# Shaping a minibinder against a Lactococcus DUF4145 protein

The starting design is a helical minibinder of 84 residues, and its target is a DUF4145 domain-containing protein from Lactococcus.

Target sequence: MHFKTIRASNSNYTIEIPDTCPHCGKNMESEQINDVYDRVAKTVALIFRCSINDCHKYFILEYSVNKTTVDTIASFGQLIQYSYNGFQEPAISENIKNLSPVFSETFVEASIAEAKKLTNISGIAYRKAFEFLVKDFASYQNQEKIEEIRTNSLNNVIDMFYKDMPMIKDLLHITRRIGNDETHYYREFTDIDIKDLKKLIYNFSLYINMILDIKEFSQKTN

Starting binder: MSPYEESIETLREFAREVIAAVRAFERLAREGGDEEELRIAADDLIAGLEFGIRAIAFYDDEELRRLAREARRLLRRLRRRRRQ

Computed backbone of the complex, before any changes:
């Protein structure tokens, strides 16, 4: 984050400006486009544009401003929480994006939902992303079985296509059980949270990335 | 100038202004006046000092550290006044 003095409605305010775009999650320097001052609410709305070439979306930040009757008091604004959800783009490798575009898209959507405090759906979205990744990697390794993998349960795909990797199979079943708990009305694992689910999915993605890298460099060294 | 260096200069100016405003307030408060107006002004200055102290903590700058120490002294003084 960084601090600037901006001019709005004939007054100067020192305000905090977030470093990340709420749409793309990338660090950027935003361009201030315009401002709106509400005298009754003592708020300032600032319109910004993301500087990232493949984003360029607009966003609004709202500030509660200190406005005093003493001419010598410096003015400042505090960012109002609902106007900024601190989304950061999740780290997904290019190998994973190429292997499973639908996982990558769904995982980003889940991250956005989580950042917006949509707690009733964010866990469900991560569990869905996990299923896509498990099935797409199984399909990559078993191209003649794609239809069988697509139509089978997550439990069966793990048992059938990961049986020769017992530690990974165990990771996937643990992740599946935690992810299934996110979809239930009653939670079974009350001391396991969404951070644990995300960590296990990330660990699986690292395993996949290592396998894909090994295959690439094995081809180059032959 | 980098956004980091611009932030430092911005916060130096803000902190100097808020500290000066607190000192001016203390002189006016010694003269007396409407208690509600003085309470509102003190609360605004407390909020400004708190904002500046939090913001300065993000930066490594010798002058900002000095301003934050002065701001903390003034903040304690204003908080004691508000309790009375």
């Amino acid at each position: 984050m960084h601090f600037k003095t901006i001019r709005a409605s004939n007054s100067n305010y020192t305000i905090e400006i977030p470093d990340t775009c709420p749409h793309c999650g990338k660090n950027m320097e935003s361009e201030q486009i315009n401002d709106v001052y509400d005298r009754v609410a003592k708020t300032v709305a600032l319109i910004f544009r993301c500087s990232i070439n493949d984003c360029h979306k607009y966003f609004i930040l709202e500030y509660s401003v200190n406005k005093t009757t003493v001419d010598t008091i410096a003015s400042f604004g505090q960012l109002i929480q609902y106007s900024y959800n601190g989304f950061q783009e999740p780290a997904i490798s290019e190998n994973i994006k190429n292997l499973s575009p639908v996982f990558s898209e769904t995982f980003v959507e889940a991250s956005i939902a989580e950042a917006k405090k949509l707690t009733n759906i964010s866990g469900i979205a991560y569990r869905k992303a996990f299923e896509f990744l498990v099935k797409d990697f199984a399909s990559y390794q078993n191209q003649e079985k794609i239809e069988e993998i697509r139509t089978n349960s997550l439990n069966n795909v793990i048992d059938m296509f990961y049986k020769d990797m017992p530690m990974i199979k165990d990771l996937l079943h643990i992740t599946r059980r935690i992810g299934n708990d996110e979809t239930h009305y009653y939670r079974e694992f009350t001391d396991i949270d969404i951070k644990d689910l995300k960590k296990l999915i990330y660990n699986f993605s690292l395993y996949i990335n290592m396998i894909l890298d090994i295959k690439e460099f094995s081809q180059k060294t032959n | 100038m980098s956004p980091y260096e611009e932030s430092i200069e911005t916060l130096r100016e803000f902190a100097r202004e808020v500290i000066a405003a607190v000192r001016a307030f203390e002189r006016l408060a010694r003269e007396g006046g409407d208690e509600e107006e003085l309470r509102i002004a003190a609360d605004d200055l407390i909020a400004g000092l708190e904002f500046g102290i939090r913001a300065i903590a993000f930066y490594d700058d010798e002058e900002l550290r000095r301003l934050a120490r002065e701001a903390r002294r003034l903040l304690r003084r204003l908080r004691r006044r508000r309790r009375q």

Two binder helices lie against the target's strands and loops. On helix 1, Ser7 hydrogen-bonds to the backbone of target Phe3, Leu11 rests against that residue, and Thr10 and Phe14 extend the contact. Helix 2 runs from the target loop holding Thr68 and Ile73, past target Phe76, back to Phe3. All structures and effects on binding described here come from computation, not experiment.

## 1. Glutamate in place of Phe14

The predicted affinity shows a large decline from the running best, here the starting design. Binder Phe14 lies against target Thr14, Ala74 and Phe76, whereas the mutant has no reliable docked position. A carboxylate is probably costly to bury on this largely nonpolar patch.

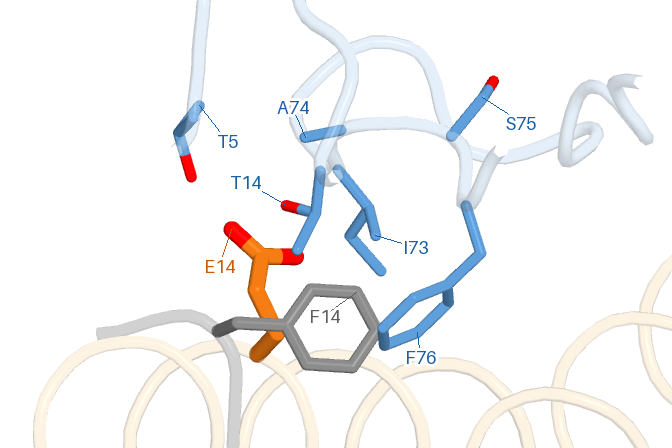
Glutamate (orange) in place of binder Phe14 (gray), with target residues including Thr14, Ala74 and Phe76 in blue. The close-ups each come from a single predicted structure, whose polar contacts are dashed; the text follows the consensus of the predictions, so the two can differ.

## 2. Tyrosine in place of Thr10

Introducing tyrosine is expected to lower binding sharply. Binder Thr10 sits against Lys4 on a target strand, and with tyrosine the complex cannot be modelled with confidence. The ring may need more room than this spot offers.

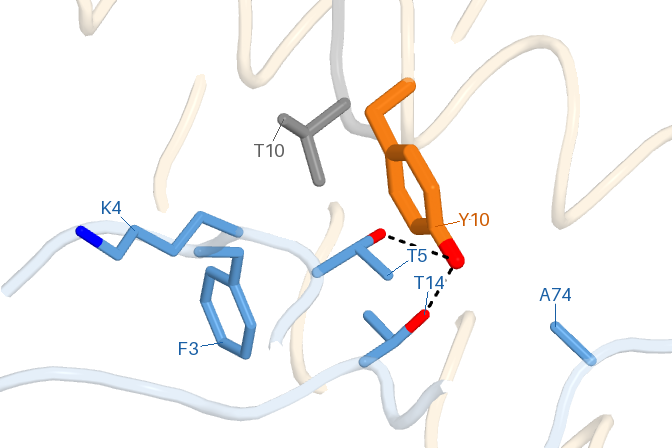
Tyrosine in place of binder Thr10, with target Phe3, Lys4 and Thr5.

## 3. Proline in place of Ala47, phenylalanine in place of Tyr59

In the model, this mutant seems to bind about as strongly as the running best, and neither mutation is kept. Proline in helix 2 touches target Phe76 as alanine does. Phenylalanine in the following loop still meets target Phe3 but loses tyrosine's hydrogen bond to the backbone of target Met1. That bond may matter little, unless the mutations offset each other.

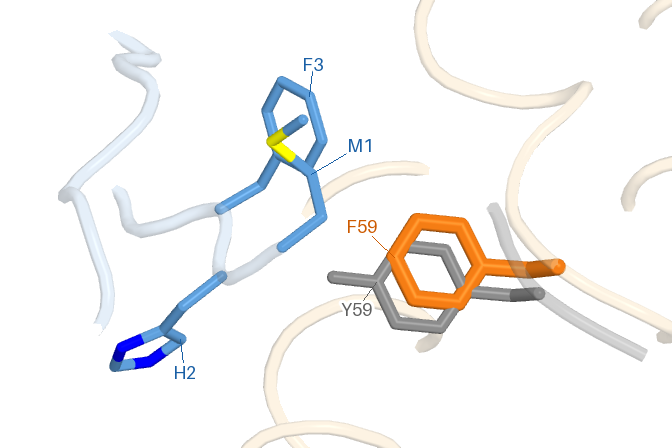
Phenylalanine in place of binder Tyr59, with target Met1, His2 and Phe3.

## 4. Threonine in place of Ala21, leucine in place of Phe51

Against the running best, this mutant's computed binding is judged worse. Binder Phe51 on helix 2 spans target Phe3, Thr14 and Phe76, while leucine reaches only Phe76. The new threonine on helix 1 meets target Ile73 more fully, and binder Thr10 and Asp44 gain hydrogen bonds. Lost aromatic coverage plausibly outweighs these gains, though neither mutation is tested alone.

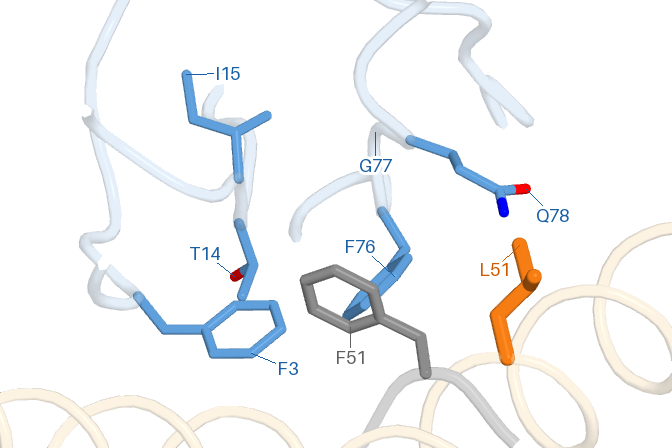
Leucine in place of binder Phe51, with target Phe3, Thr14 and Phe76.

## 5. Glutamine in place of Thr10

Predicted affinity falls far below the running best. Threonine's contact with target Lys4 gives way to an uncertain binding arrangement. Since a flexible amide fares poorly too, the position may prefer a short, branched side chain.

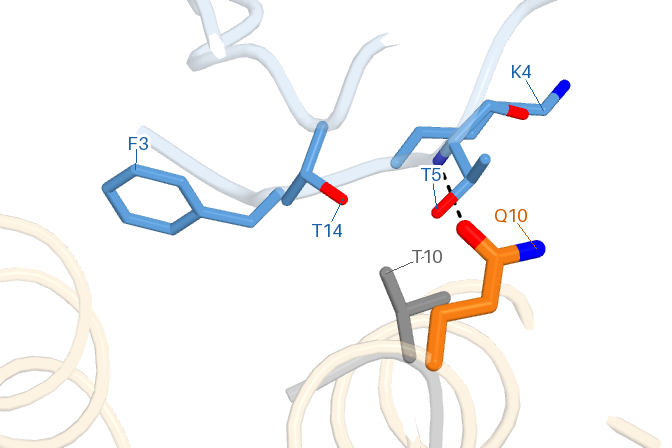
Glutamine in place of binder Thr10, with target Phe3, Lys4 and Thr5.

## 6. Leucine in place of Arg54

This mutation is predicted to weaken binding greatly. Binder Arg54 on helix 2 only grazes target Gln78, yet the mutant cannot be placed reliably. So slight a contact does not explain the loss.

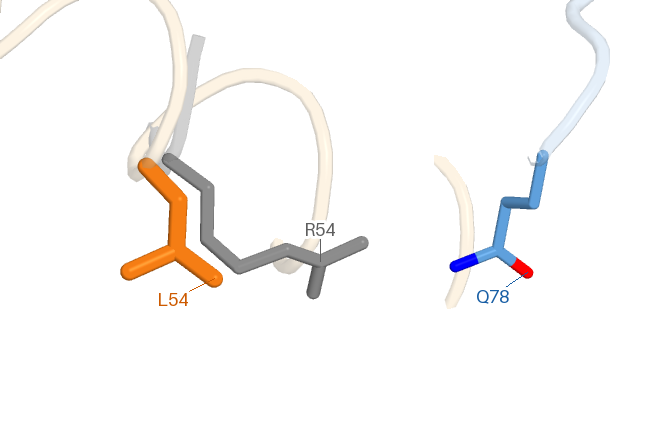
Leucine in place of binder Arg54, overlaid on the earlier design's pose, with target Gln78.

## 7. Glutamate in place of Thr10

This mutant appears, by computation, to bind less strongly than the running best. Glutamate trades packing against target Lys4 for a hydrogen bond to target Thr5, and binder Asp44 gains hydrogen bonds to target Thr69. Added polar contacts apparently cannot replace threonine's compact fit.

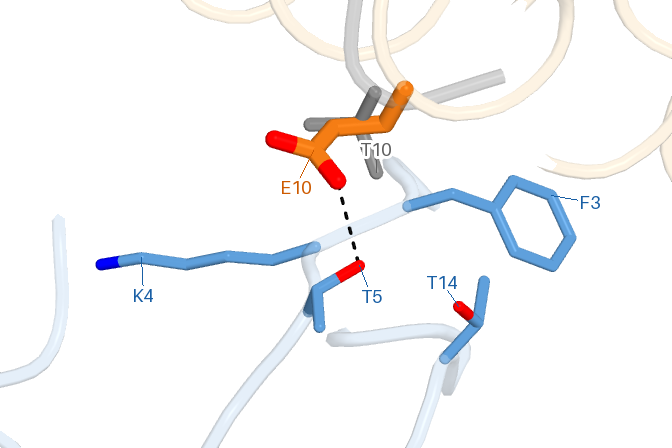
Glutamate in place of binder Thr10, with target Lys4 and Thr5.

## 8. Leucine in place of Phe14

Compared with the running best, modelled binding is worse. Phenylalanine covers target Thr14, Ala74 and Phe76, but leucine yields no dependable complex. Being hydrophobic seems insufficient here, and the broad, flat ring probably matters.

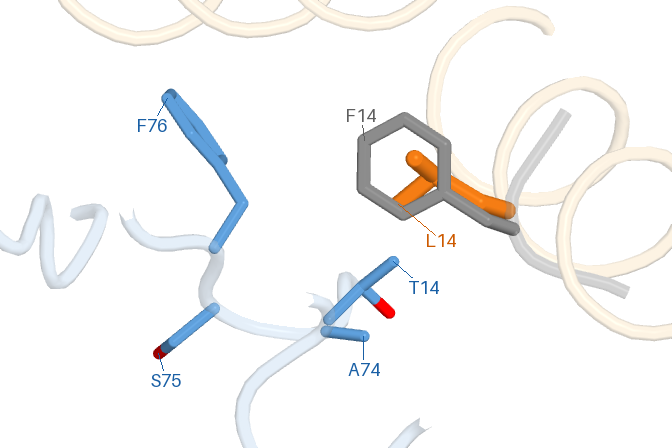
Leucine in place of binder Phe14, with target Thr14, Ala74 and Phe76.

## 9. Arginine in place of Pro3

Predicted affinity improves over the running best. At the start of helix 1, proline hardly reaches target His2 and Glu29. Arginine lies against His2, forms salt bridges with target Asp19 and Glu29, and hydrogen-bonds to the backbone of target Met28. Its length and positive charge likely suit these acidic loop residues. This mutant becomes the running best.

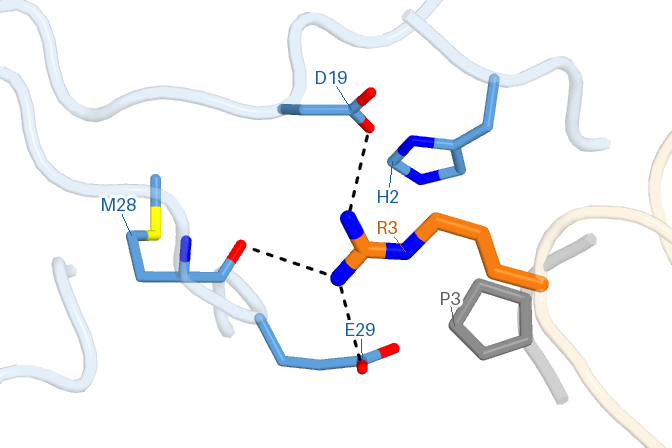
Arginine in place of binder Pro3, with target His2, Asp19, Met28 and Glu29.

## 10. Leucine in place of Glu17, tryptophan in place of Ala55

Introducing this pair is expected to lower binding. On helix 1, position 17 shifts its contact from target Ala74 to Ile73. On helix 2, tryptophan keeps alanine's contact with target Phe3 and adds Glu16. Binder Thr10 and Leu45 also gain contacts, so the contacts offer no clear reason for the decline.

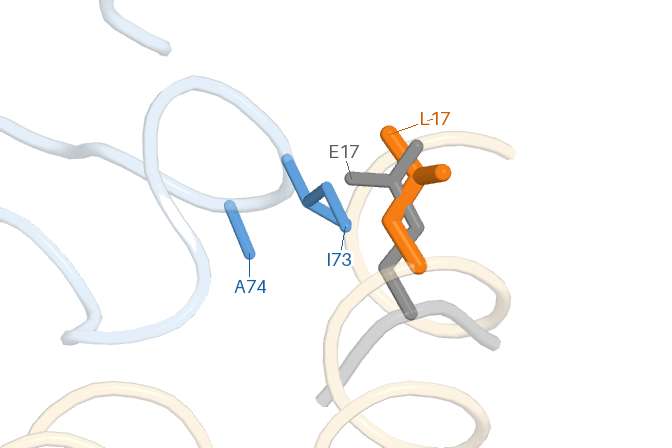
Leucine in place of binder Glu17, with target Ile73 and Ala74.

## 11. Leucine in place of Phe14, isoleucine in place of Ala55

The prediction suggests far weaker binding than the running best. Binder Phe14 normally meets the patch around target Phe76, and Ala55 meets target Phe3, but the mutant finds no convincing placement. Leucine is already unfavorable alone in mutant 8, and isoleucine may add crowding.

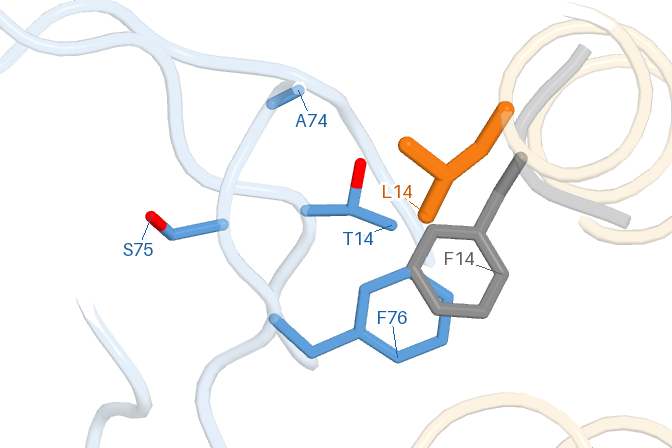
Leucine in place of binder Phe14, with target Thr14, Ala74, Ser75 and Phe76.

## 12. Asparagine in place of Val18, tryptophan in place of Phe51

Set against the running best, computed binding is judged better. On helix 1, valine merely brushes target Ile73, whereas asparagine hydrogen-bonds to the backbone of target Ala74. Tryptophan retains packing with target Phe3, Thr14 and Phe76, adds Ile15, and turns a contact with Gln78 into a hydrogen bond. The larger ring plausibly covers the strands better, but the credit cannot be divided. Both mutations carry forward.

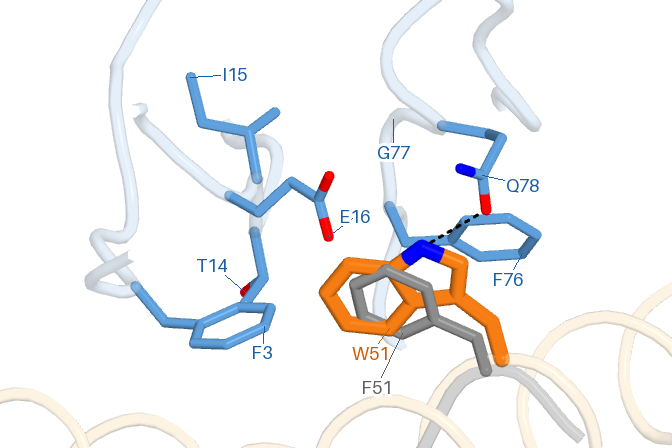
Tryptophan in place of binder Phe51, with target Phe3, Thr14, Ile15, Phe76 and Gln78.

## 13. Lysine in place of Phe58

Predicted affinity rises above the running best. At the end of helix 2, lysine preserves phenylalanine's contact with target Phe3 and adds a salt bridge to target Glu16. A hydrocarbon stem with a charged tip seems to serve both neighbors. The mutation is kept, although binder Glu17 and Asn18 lose contacts with target Ala74, and binder Asp44 with target Thr68.

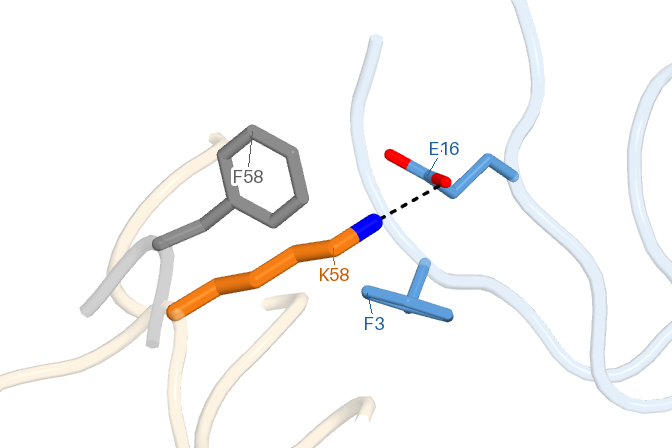
Lysine in place of binder Phe58, with target Phe3 and Glu16.

## 14. Threonine in place of Ile40

This mutation is expected to leave binding about unchanged, and it is not kept. Isoleucine on helix 2 rests against target Thr69, which the smaller threonine scarcely reaches. Binder Glu17 and Asn18 regain contact with target Ala74, so the loss may be either minor or compensated.

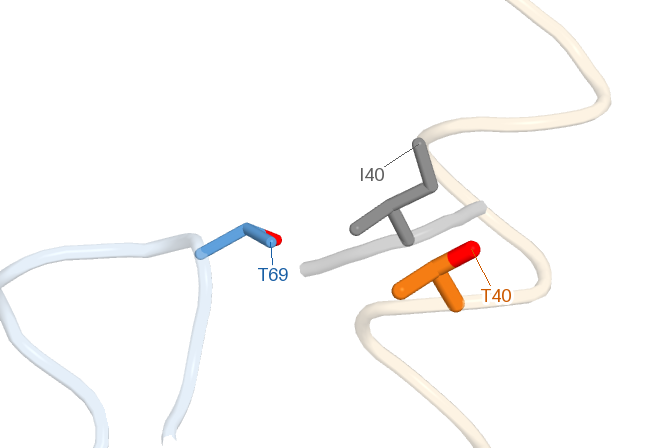
Threonine in place of binder Ile40, with target Thr69.

## 15. Glutamine in place of Glu70

As modelled, this mutant seems to bind about as strongly as the running best, which stays in place. Neither side chain at this helix 3 position has a lasting target contact. Binder Glu17 and Asn18 again recover contacts with target Ala74, suggesting that these come and go with little consequence.

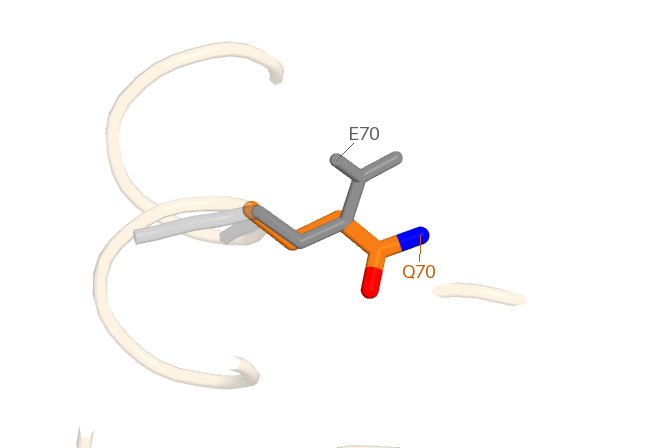
Glutamine in place of binder Glu70, with no target residue near enough to draw.

## 16. Aspartate in place of Thr10, glutamine in place of Phe14

Relative to the running best, predicted binding is far worse. Binder Thr10 by now touches target Phe3 and Lys4 and hydrogen-bonds to the Phe3 backbone, while binder Phe14 covers its usual patch. The mutant has no trustworthy docked structure. Both positions are sensitive individually, so either mutation could be responsible.

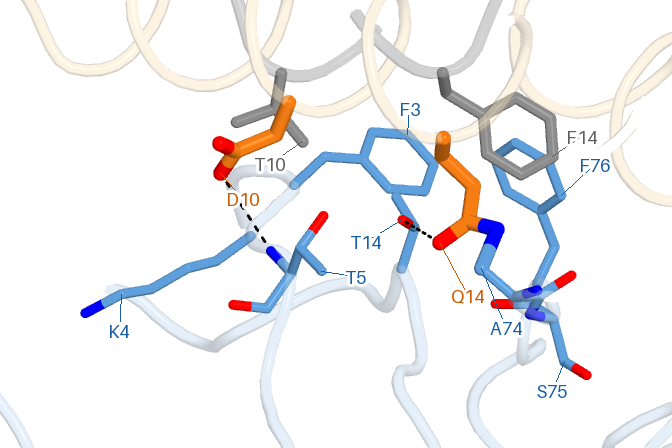
Aspartate and glutamine in place of binder Thr10 and Phe14, with target Phe3, Lys4, Thr14, Ala74 and Phe76.

## 17. Tryptophan in place of Ala47

Computed affinity declines from the running best. Tryptophan keeps alanine's contact with target Phe76 and extends to target Ser64, Val65 and Asn66. The added contacts do not explain the decline, but the tolerance of proline in mutant 3 hints that compact residues fit better.

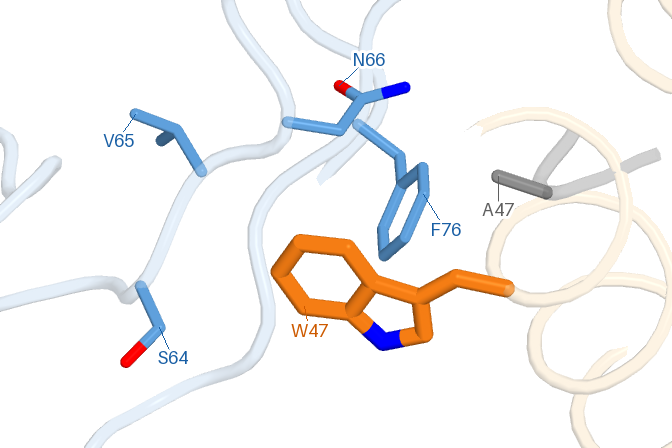
Tryptophan in place of binder Ala47, with target Ser64, Val65, Asn66 and Phe76.

## 18. Tryptophan in place of Gly48

Introducing tryptophan here is predicted to lower binding greatly. Glycine on helix 2 only skims target Phe76. Tryptophan meets target Asn66, Ile73, Ala74 and Phe76 and hydrogen-bonds to the Ala74 backbone, but binder Ala47 loses its contact with Phe76. The bulky ring may wedge the helix away from the target.

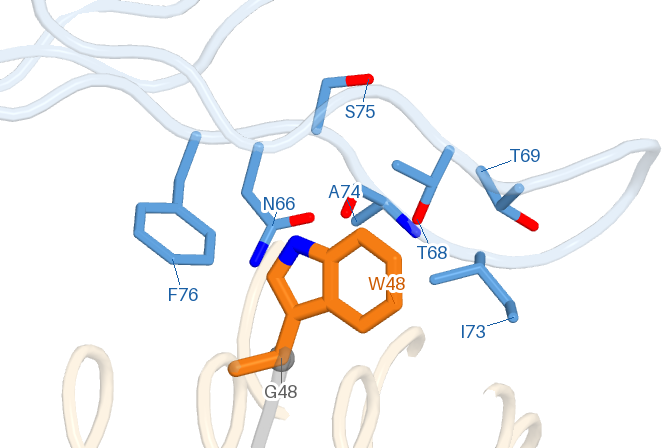
Tryptophan in place of binder Gly48, with target Asn66, Ile73, Ala74 and Phe76.

## What the target asks of a binder

The best design overall is mutant 13, predicted to bind far better than the start. It carries arginine in place of Pro3, asparagine in place of Val18, tryptophan in place of Phe51 and lysine in place of Phe58.

Final binder: MSRYEESIETLREFARENIAAVRAFERLAREGGDEEELRIAADDLIAGLEWGIRAIAKYDDEELRRLAREARRLLRRLRRRRRQ

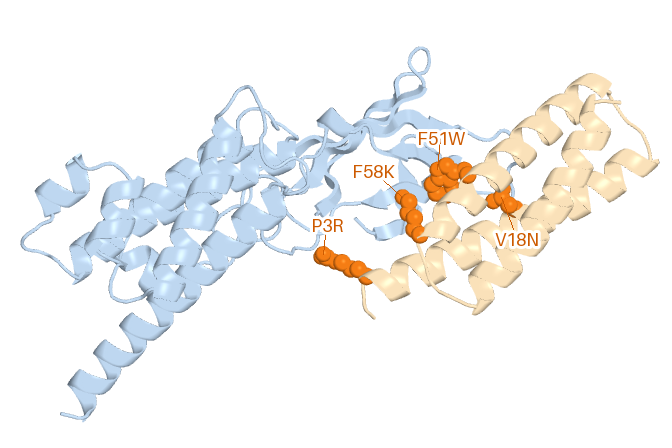
The final complex, with the target pale blue, the binder pale orange and the side chains that differ from the start as orange spheres.

The predictions favor an aromatic center. In the confidently modelled final complex, binder Phe14 covers target Thr14, Ala74 and Phe76, while binder Trp51 spans target Phe3, Thr14 and Phe76. Binder Ser7, Thr10, Leu11, Ala55 and Tyr59 gather around target Phe3, with the small, polar Ser7 and Thr10 hydrogen-bonding to its backbone.

At the edges, they favor long, positive side chains: binder Arg3 beside target Asp19 and Glu29, and binder Lys58 beside target Glu16. Along the target loop, binder Asp44 hydrogen-bonds to Thr69 and binder Asn18 rests on Ile73, though the separate value of Asn18 is unknown.

The predictions disfavor nonaromatic replacements at binder position 14 and probably 51, longer side chains at 10, leucine at 54, and tryptophan at 47 or 48. Additional contacts alone do not ensure better predicted binding: they seem to help when they match the target's local chemistry and preserve the close fit of both helices.